# Interface edits in a minibinder against a single-stranded DNA-binding protein

The target was the single-stranded DNA-binding protein from Methanobrevibacter sp.

Target sequence: MGNINNIVLEGNLTAAAILSRWTDGTPYCRFTIANNESYKNQDGQWQDITSFIDCQVKGAYAEAMAKHLLKGRHVTVTGRIKQNRWTDDQQQKHSAIYIKVNEISLAPGSFTPKTETPDAGPVTGPEPTENFDDLDAGIPF

Starting binder sequence: QMSPRDWQLEPVARRLLYYVDRGRYDEARRLLRDAGLPSPAGYAEFRRFLEKVFEPKDVAEMLRAYQ

Backbone model:
Amino acid sequence: MGNINNIVLEGNLTAAAILSRWTDGTPYCRFTIANNESYKNQDGQWQDITSFIDCQVKGAYAEAMAKHLLKGRHVTVTGRIKQNRWTDDQQQKHSAIYIKVNEISLAPGSFTPKTETPDAGPVTGPEPTENFDDLDAGIPF
Amino acid sequence: QMSPRDWQLEPVARRLLYYVDRGRYDEARRLLRDAGLPSPAGYAEFRRFLEKVFEPKDVAEMLRAYQ
């Protein structure tokens, strides 16, 4: 039993998605979408504001989708909000929020649904840190 | 493999590319200032990271923000 955590967000990729692998070999894909809004300020003028939302998808779905996630591509993503925390080499603490993506909807006439086939089964990396099949952290340490 | 510093730099790069693609260099330079990157050491560090991760033409575009 857990709290509700579900998000749908639309926007355009700021750069081509980056496909990488965790130490256990699990593929994951990182990208940022630019979500644009307009609002009317106190002077009655329309202003645009861009929110940059970092996204991560993992497993076979990430590998299948990476070649379609090109710079400027318009997408809608569904998923959950997650938080990463880490400490850098200078002992400074950091925190970042990202979407752990469940599904990606591409431009009209193109749709690649999430695959059901896991990427070699559940990932139980022998590696110490947070290399689990539910790696919501998104940090490779 | 991504270092802890690389993880800090990648979001900056992704946002930077958005602004430079649109000619919004004032916002691009502000992003670099907020991330502490305009110094010569910052430039060298950021360029090294970009060349590791991004395509050469995107790297060239982003580095124009240092002009």

All structures and statements about binding came from computational predictions of the interface, and none was measured.

## Helix 1 and the target's strands

The first mutant, P4A+E10S+R14P, ranked far lower than the starting design and had no reliable modelled pose. Originally, binder Pro4 had rested on target Phe141, binder Glu10 had formed a salt bridge with target Arg30, and binder Arg14 had hydrogen-bonded to target Thr14 and Thr32. A proline in the middle of helix 1 may have disrupted its backbone, although the three edits were not separated.

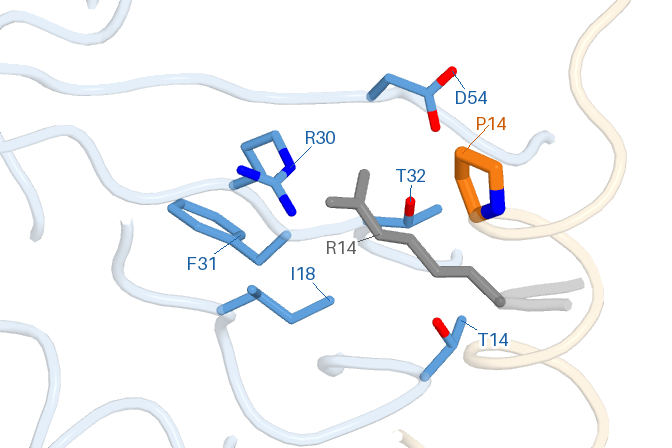
R14P beside target Ile18, Arg30 and Thr32, with the old side chain in gray, the new one in orange and target residues in blue. These views use one predicted model apiece and draw its polar contacts as dashes; only those that persist from model to model count as bonds in the text.

With Q8K+E10K+L17M, predicted binding was much weaker. In the starting helix, Gln8 had hydrogen-bonded to target His94, Glu10 had paired with target Arg30, and Leu17 had lain against target Ala15 and Lys71. The mutant could not be placed with confidence. Repulsion between binder Lys10 and target Arg30 was one plausible contributor.

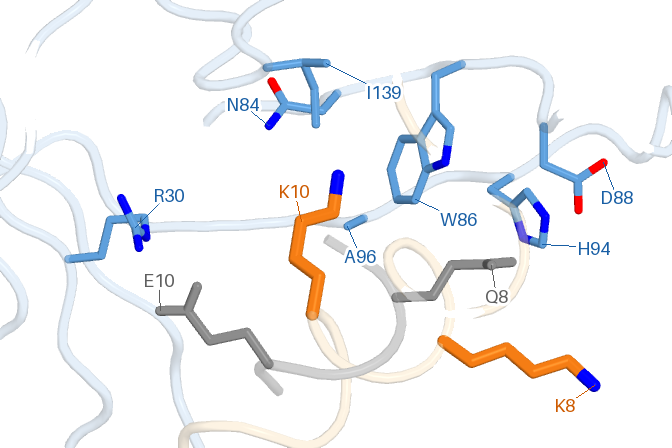
E10K and Q8K near target Arg30, Trp86 and His94.

The single edit P11S improved predicted binding. Binder Pro11 had only grazed target Asp54, whereas serine formed a hydrogen bond to it. A small hydroxyl suits a neighbouring carboxylate, and removing proline may also have made helix 1 more regular. Elsewhere, binder Pro4 gained contact with target Trp86, while binder Trp7 left target Pro140 and Phe141, and binder Gln8 lost its bond to target His94. This mutant became the working design.

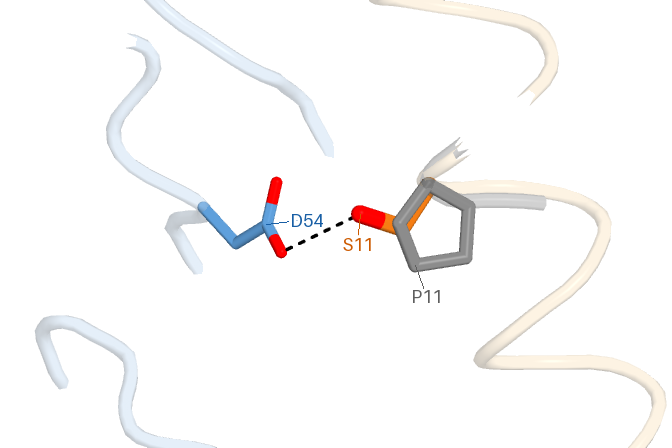
P11S opposite target Asp54.

Adding E10T to that design gave a much lower predicted affinity. The binder's glutamate had lain against target Ile18 and formed a salt bridge with target Arg30, and the threonine mutant had no dependable pose. In this sequence, where binder Arg14 also sat near target Arg30, the acid may have been needed to offset the crowded positive charge.

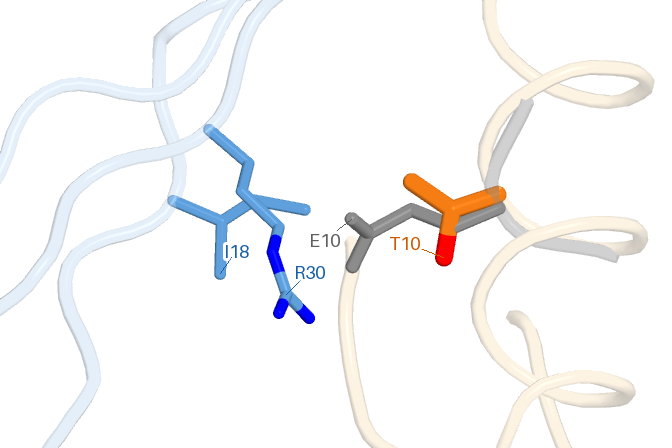
E10T with target Ile18 and Arg30.

D6E+R14M+V53S ranked higher, and all three edits were carried forward with Ser11. Binder Met14 kept the backbone hydrogen bond to target Thr14 and settled against target Ile18 and Thr32. It gave up arginine's hydrogen bond to target Thr32 and salt bridge with target Asp54, but also removed a like charge from beside target Arg30.

The pose shifted, and binder Tyr18 lost its hydrogen bond to target Thr50. Both before and after, binder position 6 made no lasting contact and position 53, in helix 3, only brushed target Ile18. A neutral, hydrophobic residue at position 14 thus offered a possible explanation, but no mutant isolated it.

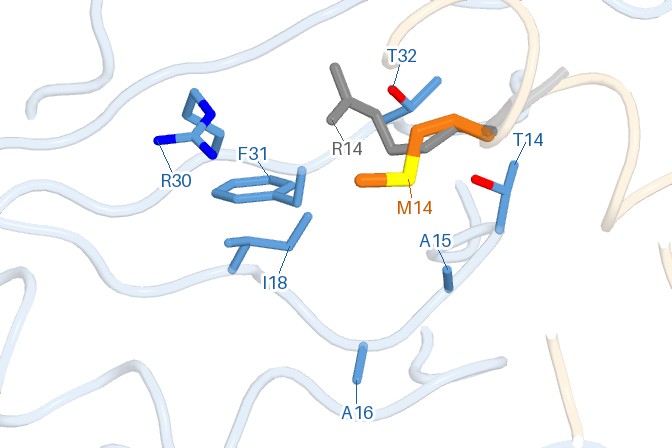
R14M among target Thr14, Ile18, Arg30 and Thr32.

## The binder's loops

M2F greatly reduced predicted binding. In the binder's N-terminal loop, both methionine and phenylalanine lay against target Arg30, and binder Tyr18 even regained its hydrogen bond to target Thr50. The contacts did not explain the loss, and Met2 was retained.

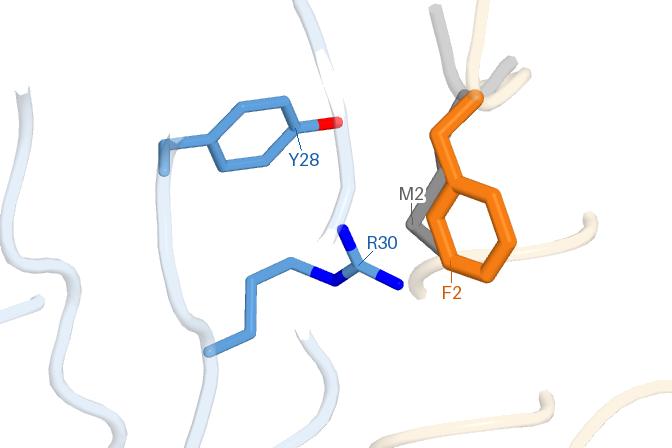
M2F next to target Tyr28 and Arg30.

The F54L mutant ranked far below the working design. Binder Phe54, in the loop after helix 3, had rested on target Ile18, and with leucine the model found no convincing arrangement. Since leucine is also hydrophobic, the size or flat shape of the ring probably mattered, either at the interface or within the binder's own fold.

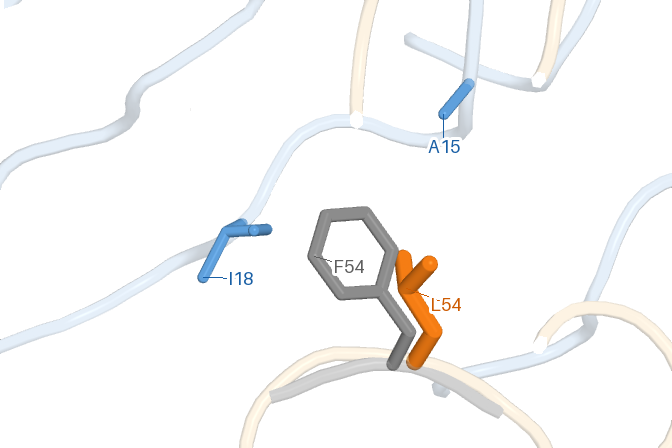
F54L near target Ala15 and Ile18.

## The end of helix 1 and target Lys71

D21W made predicted binding far weaker. Binder Asp21, near the end of helix 1, had formed a salt bridge with Lys71 in a target loop. Tryptophan offered bulk without a complementary charge, which may explain why the mutant lacked a well-defined pose.

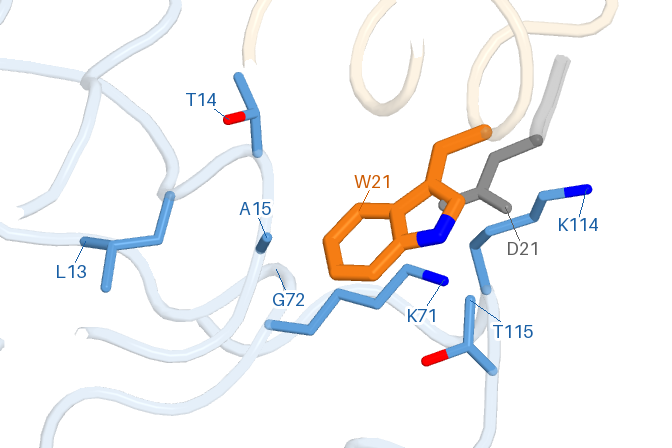
D21W with target Thr14, Ala15, Lys71 and Lys114.

For D21M+R22E+E55Q, predicted affinity was much lower. Of these binder residues, only Asp21 had held a steady target contact, its salt bridge with Lys71. The mutant's placement was uncertain, and a new acid at neighbouring position 22 was evidently not enough to compensate in this combination.

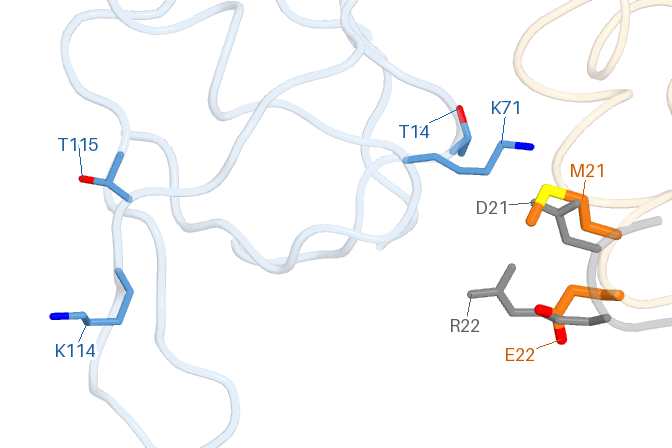
D21M and R22E near target Thr14, Lys71 and Lys114.

The combination P4W+S11N+D21E ranked far lower. It altered helix 1 where Pro4 had met target Trp86, Ser11 had bonded to target Asp54, and Asp21 had paired with target Lys71. No trustworthy pose emerged, although the charge at position 21 was preserved. Each replacement was larger than the original, so poor fit at any of these sites was possible.

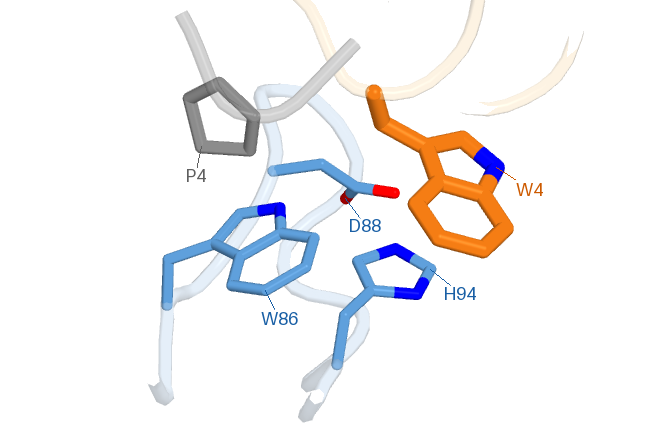
P4W beside target Trp86, Asp88 and His94.

On its own, D21N sharply reduced predicted binding. Asparagine is close to aspartate in size and can still form hydrogen bonds, but it cannot make a salt bridge with target Lys71. That so small a change left the binder without a reliable pose suggested that the negative charge itself was important.

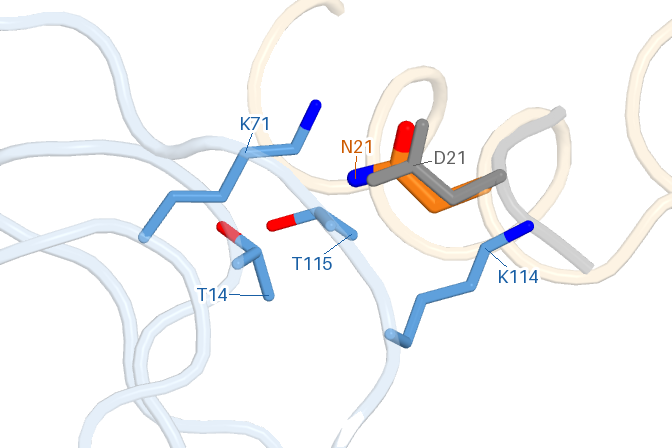
D21N with target Thr14, Lys71 and Lys114.

With L17Y+Y18R+D21S, predicted binding was far weaker. Binder Leu17 had contacted target Ala15 and Lys71, while binder Tyr18 had lain across target Thr14, Ala34, Thr50 and Phe52 and hydrogen-bonded to target Asn36. The new complex could not be modelled with confidence. Because binder Asp21 was also removed, the cost of the other two edits remained unknown.

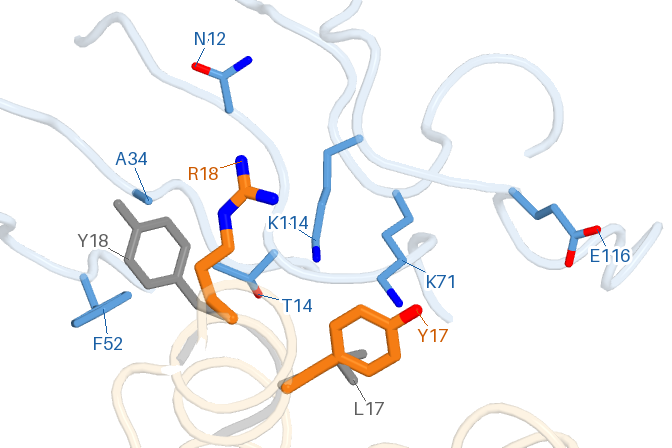
Y18R and L17Y among target Thr14, Ala34, Phe52 and Lys71.

M2K+D21A+E55F had a much lower predicted affinity and no settled pose. It put a positive charge where binder Met2 had leaned on target Arg30, and it removed the acid facing target Lys71. Either change could have been harmful on electrostatic grounds. Binder Glu55, a loop residue, had made no persistent contact.

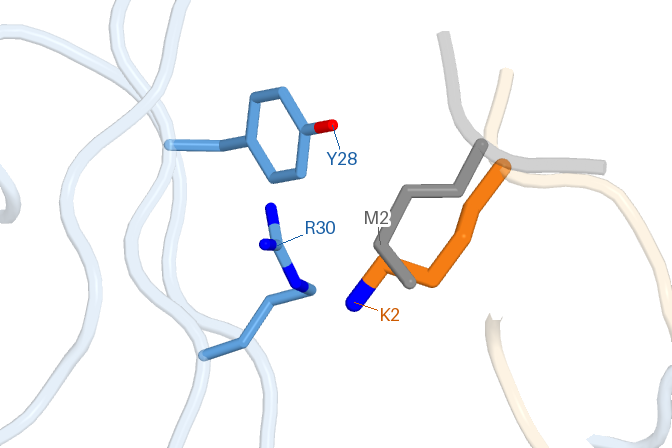
M2K next to target Tyr28 and Arg30.

The mutant D21N+R22Y+E55I ranked far lower, leaving the working design as it was. Binder positions 22 and 55 had not engaged the target steadily, and making them more hydrophobic did not restore a credible pose. The result matched that of D21N alone, consistent with a need for the salt bridge to target Lys71.

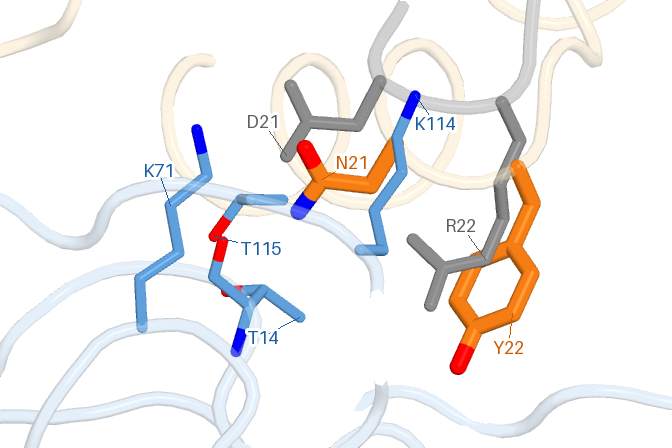
D21N and R22Y near target Thr14, Lys71 and Lys114.

## Around target Ile18, Arg30 and Phe52

Q1M+S53L+E61D left predicted binding essentially unchanged, and these edits were not kept. In a shifted pose, binder Met1 only skimmed target Arg21, Trp22 and Tyr28. Binder Leu53 made fuller contact with target Ile18 than serine had, while shortening Glu61 in helix 4 removed a salt bridge with target Lys71. The gain and loss may have cancelled, or neither may have mattered much.

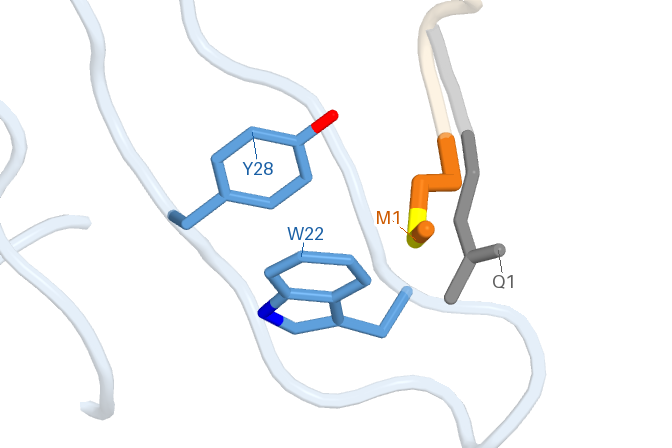
Q1M beside target Trp22 and Tyr28.

With E10Q, predicted affinity was lower. Binder Gln10 still lay against target Ile18 and Arg30, but a hydrogen bond replaced the salt bridge to the arginine. As the pose moved, binder Met2 gained a backbone hydrogen bond to target Tyr28 and binder Met14 reached target Ala15. Binder Tyr18 lost its bond to target Asn36, and binder Glu61 its pairing with target Lys71. Glutamine may have kept the bulk of glutamate without the benefit of its charge.

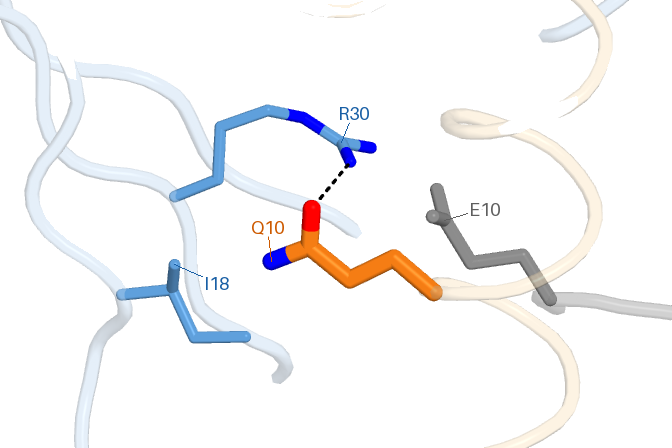
E10Q with target Ile18 and Arg30.

R15H+F54L+K57Q greatly reduced predicted binding and left the pose in doubt. Binder Arg15, in helix 1, had lain against target Phe52, hydrogen-bonded to its backbone and formed a salt bridge with target Asp54. The shorter, mostly neutral histidine was unlikely to reproduce these contacts. However, F54L, facing target Ile18, had already caused a large loss alone, so the cost of R15H was unclear. Binder Lys57, in helix 4, had no lasting target contact.

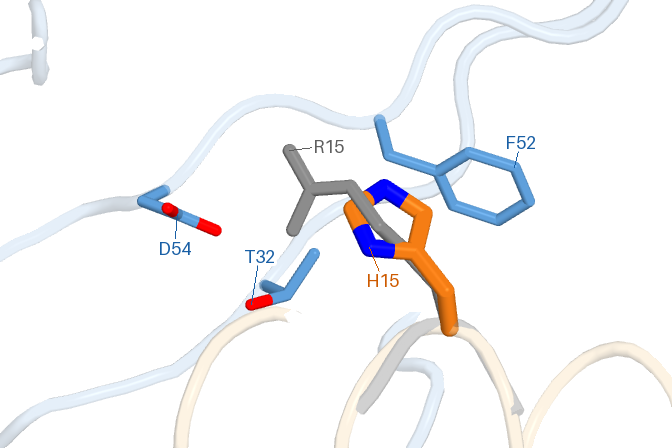
R15H near target Thr32, Phe52 and Asp54.

E10T, made in the background containing Glu6, Met14 and Ser53, gave much stronger predicted binding and entered the working design. Binder Thr10 rested against target Arg30, without the salt bridge or the contact with target Ile18. Binder Gln1 gained a hydrogen bond between its backbone and that of target Arg21, binder Met2 gained a backbone hydrogen bond to target Tyr28, and binder Trp7 reached target Gln56. The bond from binder Tyr18 to target Asn36 was lost.

The same edit had ranked far lower before D6E+R14M+V53S, so its effect depended on that set. One interpretation was that removing binder Arg14 made the acid at position 10 dispensable, after which a short side chain let the N-terminus fit the target better than glutamate or glutamine did.

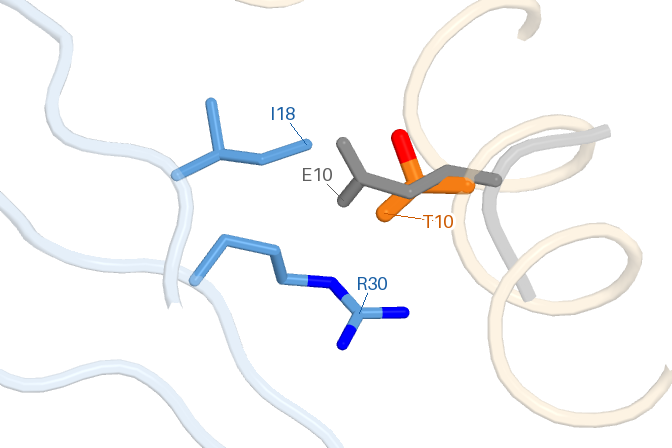
E10T beside target Ile18 and Arg30.

The R15V+R24Y+F54Y mutant ranked far lower and could not be positioned reliably. Valine could not supply the salt bridge from binder Arg15 to target Asp54, or its side-chain hydrogen bond to the backbone of target Phe52. Tyrosine added a polar hydroxyl to the binder ring that had met target Ile18, while binder Arg24, in a loop, had not engaged the target steadily. The loss could not be assigned to any one edit.

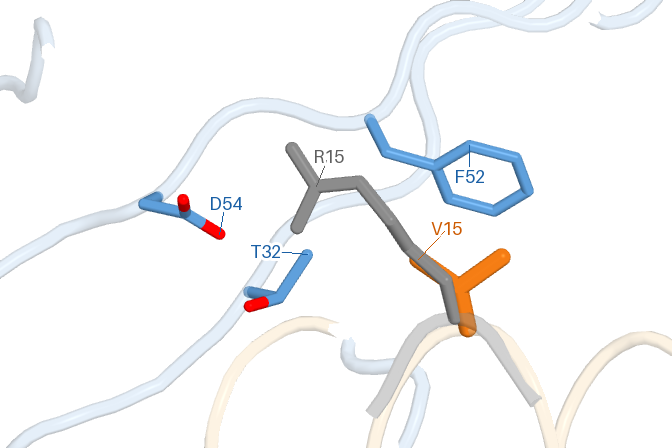
R15V near target Thr32, Phe52 and Asp54.

## The interface as a whole

The best design carried D6E+E10T+P11S+R14M+V53S. It ranked far higher than the starting binder, and its interface was predicted with confidence.

Final binder sequence: QMSPREWQLTSVAMRLLYYVDRGRYDEARRLLRDAGLPSPAGYAEFRRFLEKSFEPKDVAEMLRAYQ

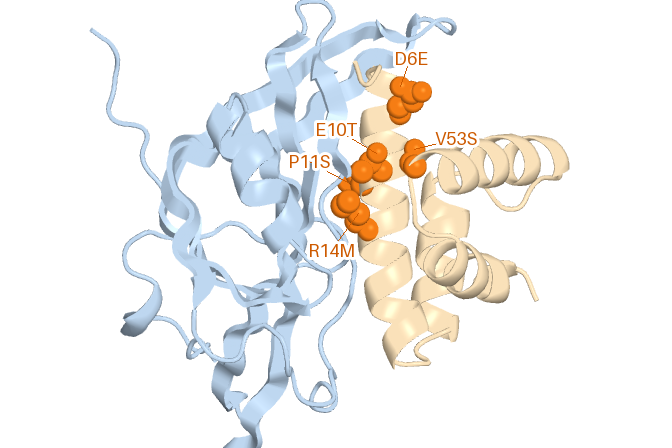
The final complex, with the target in pale blue, the binder in pale orange and side chains that differ from the start as orange spheres.

The predictions favoured a binder that laid helix 1 across the target's strands. At one end, binder Gln1 and Met2 made backbone hydrogen bonds to target Arg21 and Tyr28, binder Pro4 and Gln8 met target Trp86, and binder Trp7 covered target Arg30, Gln56 and Tyr98. In the middle, the preferred combination was a small hydroxyl at position 11 for target Asp54, a neutral methionine at 14 against target Ile18 and Thr32, and a short threonine at 10 beside target Arg30. Further along, binder Arg15, Tyr18 and Tyr19 gathered around target Phe52, although none was tested alone.

Single edits supported keeping binder Asp21 opposite target Lys71, the ring of binder Phe54 on target Ile18, and methionine rather than phenylalanine at position 2. Proline at 14 and lysine near target Arg30 appeared only in combinations that ranked far lower, making them suspect rather than individually established liabilities. The predictions argued most consistently against losing the charge at position 21, and they favoured trading the acid at position 10 for threonine only once the set of edits containing R14M was in place.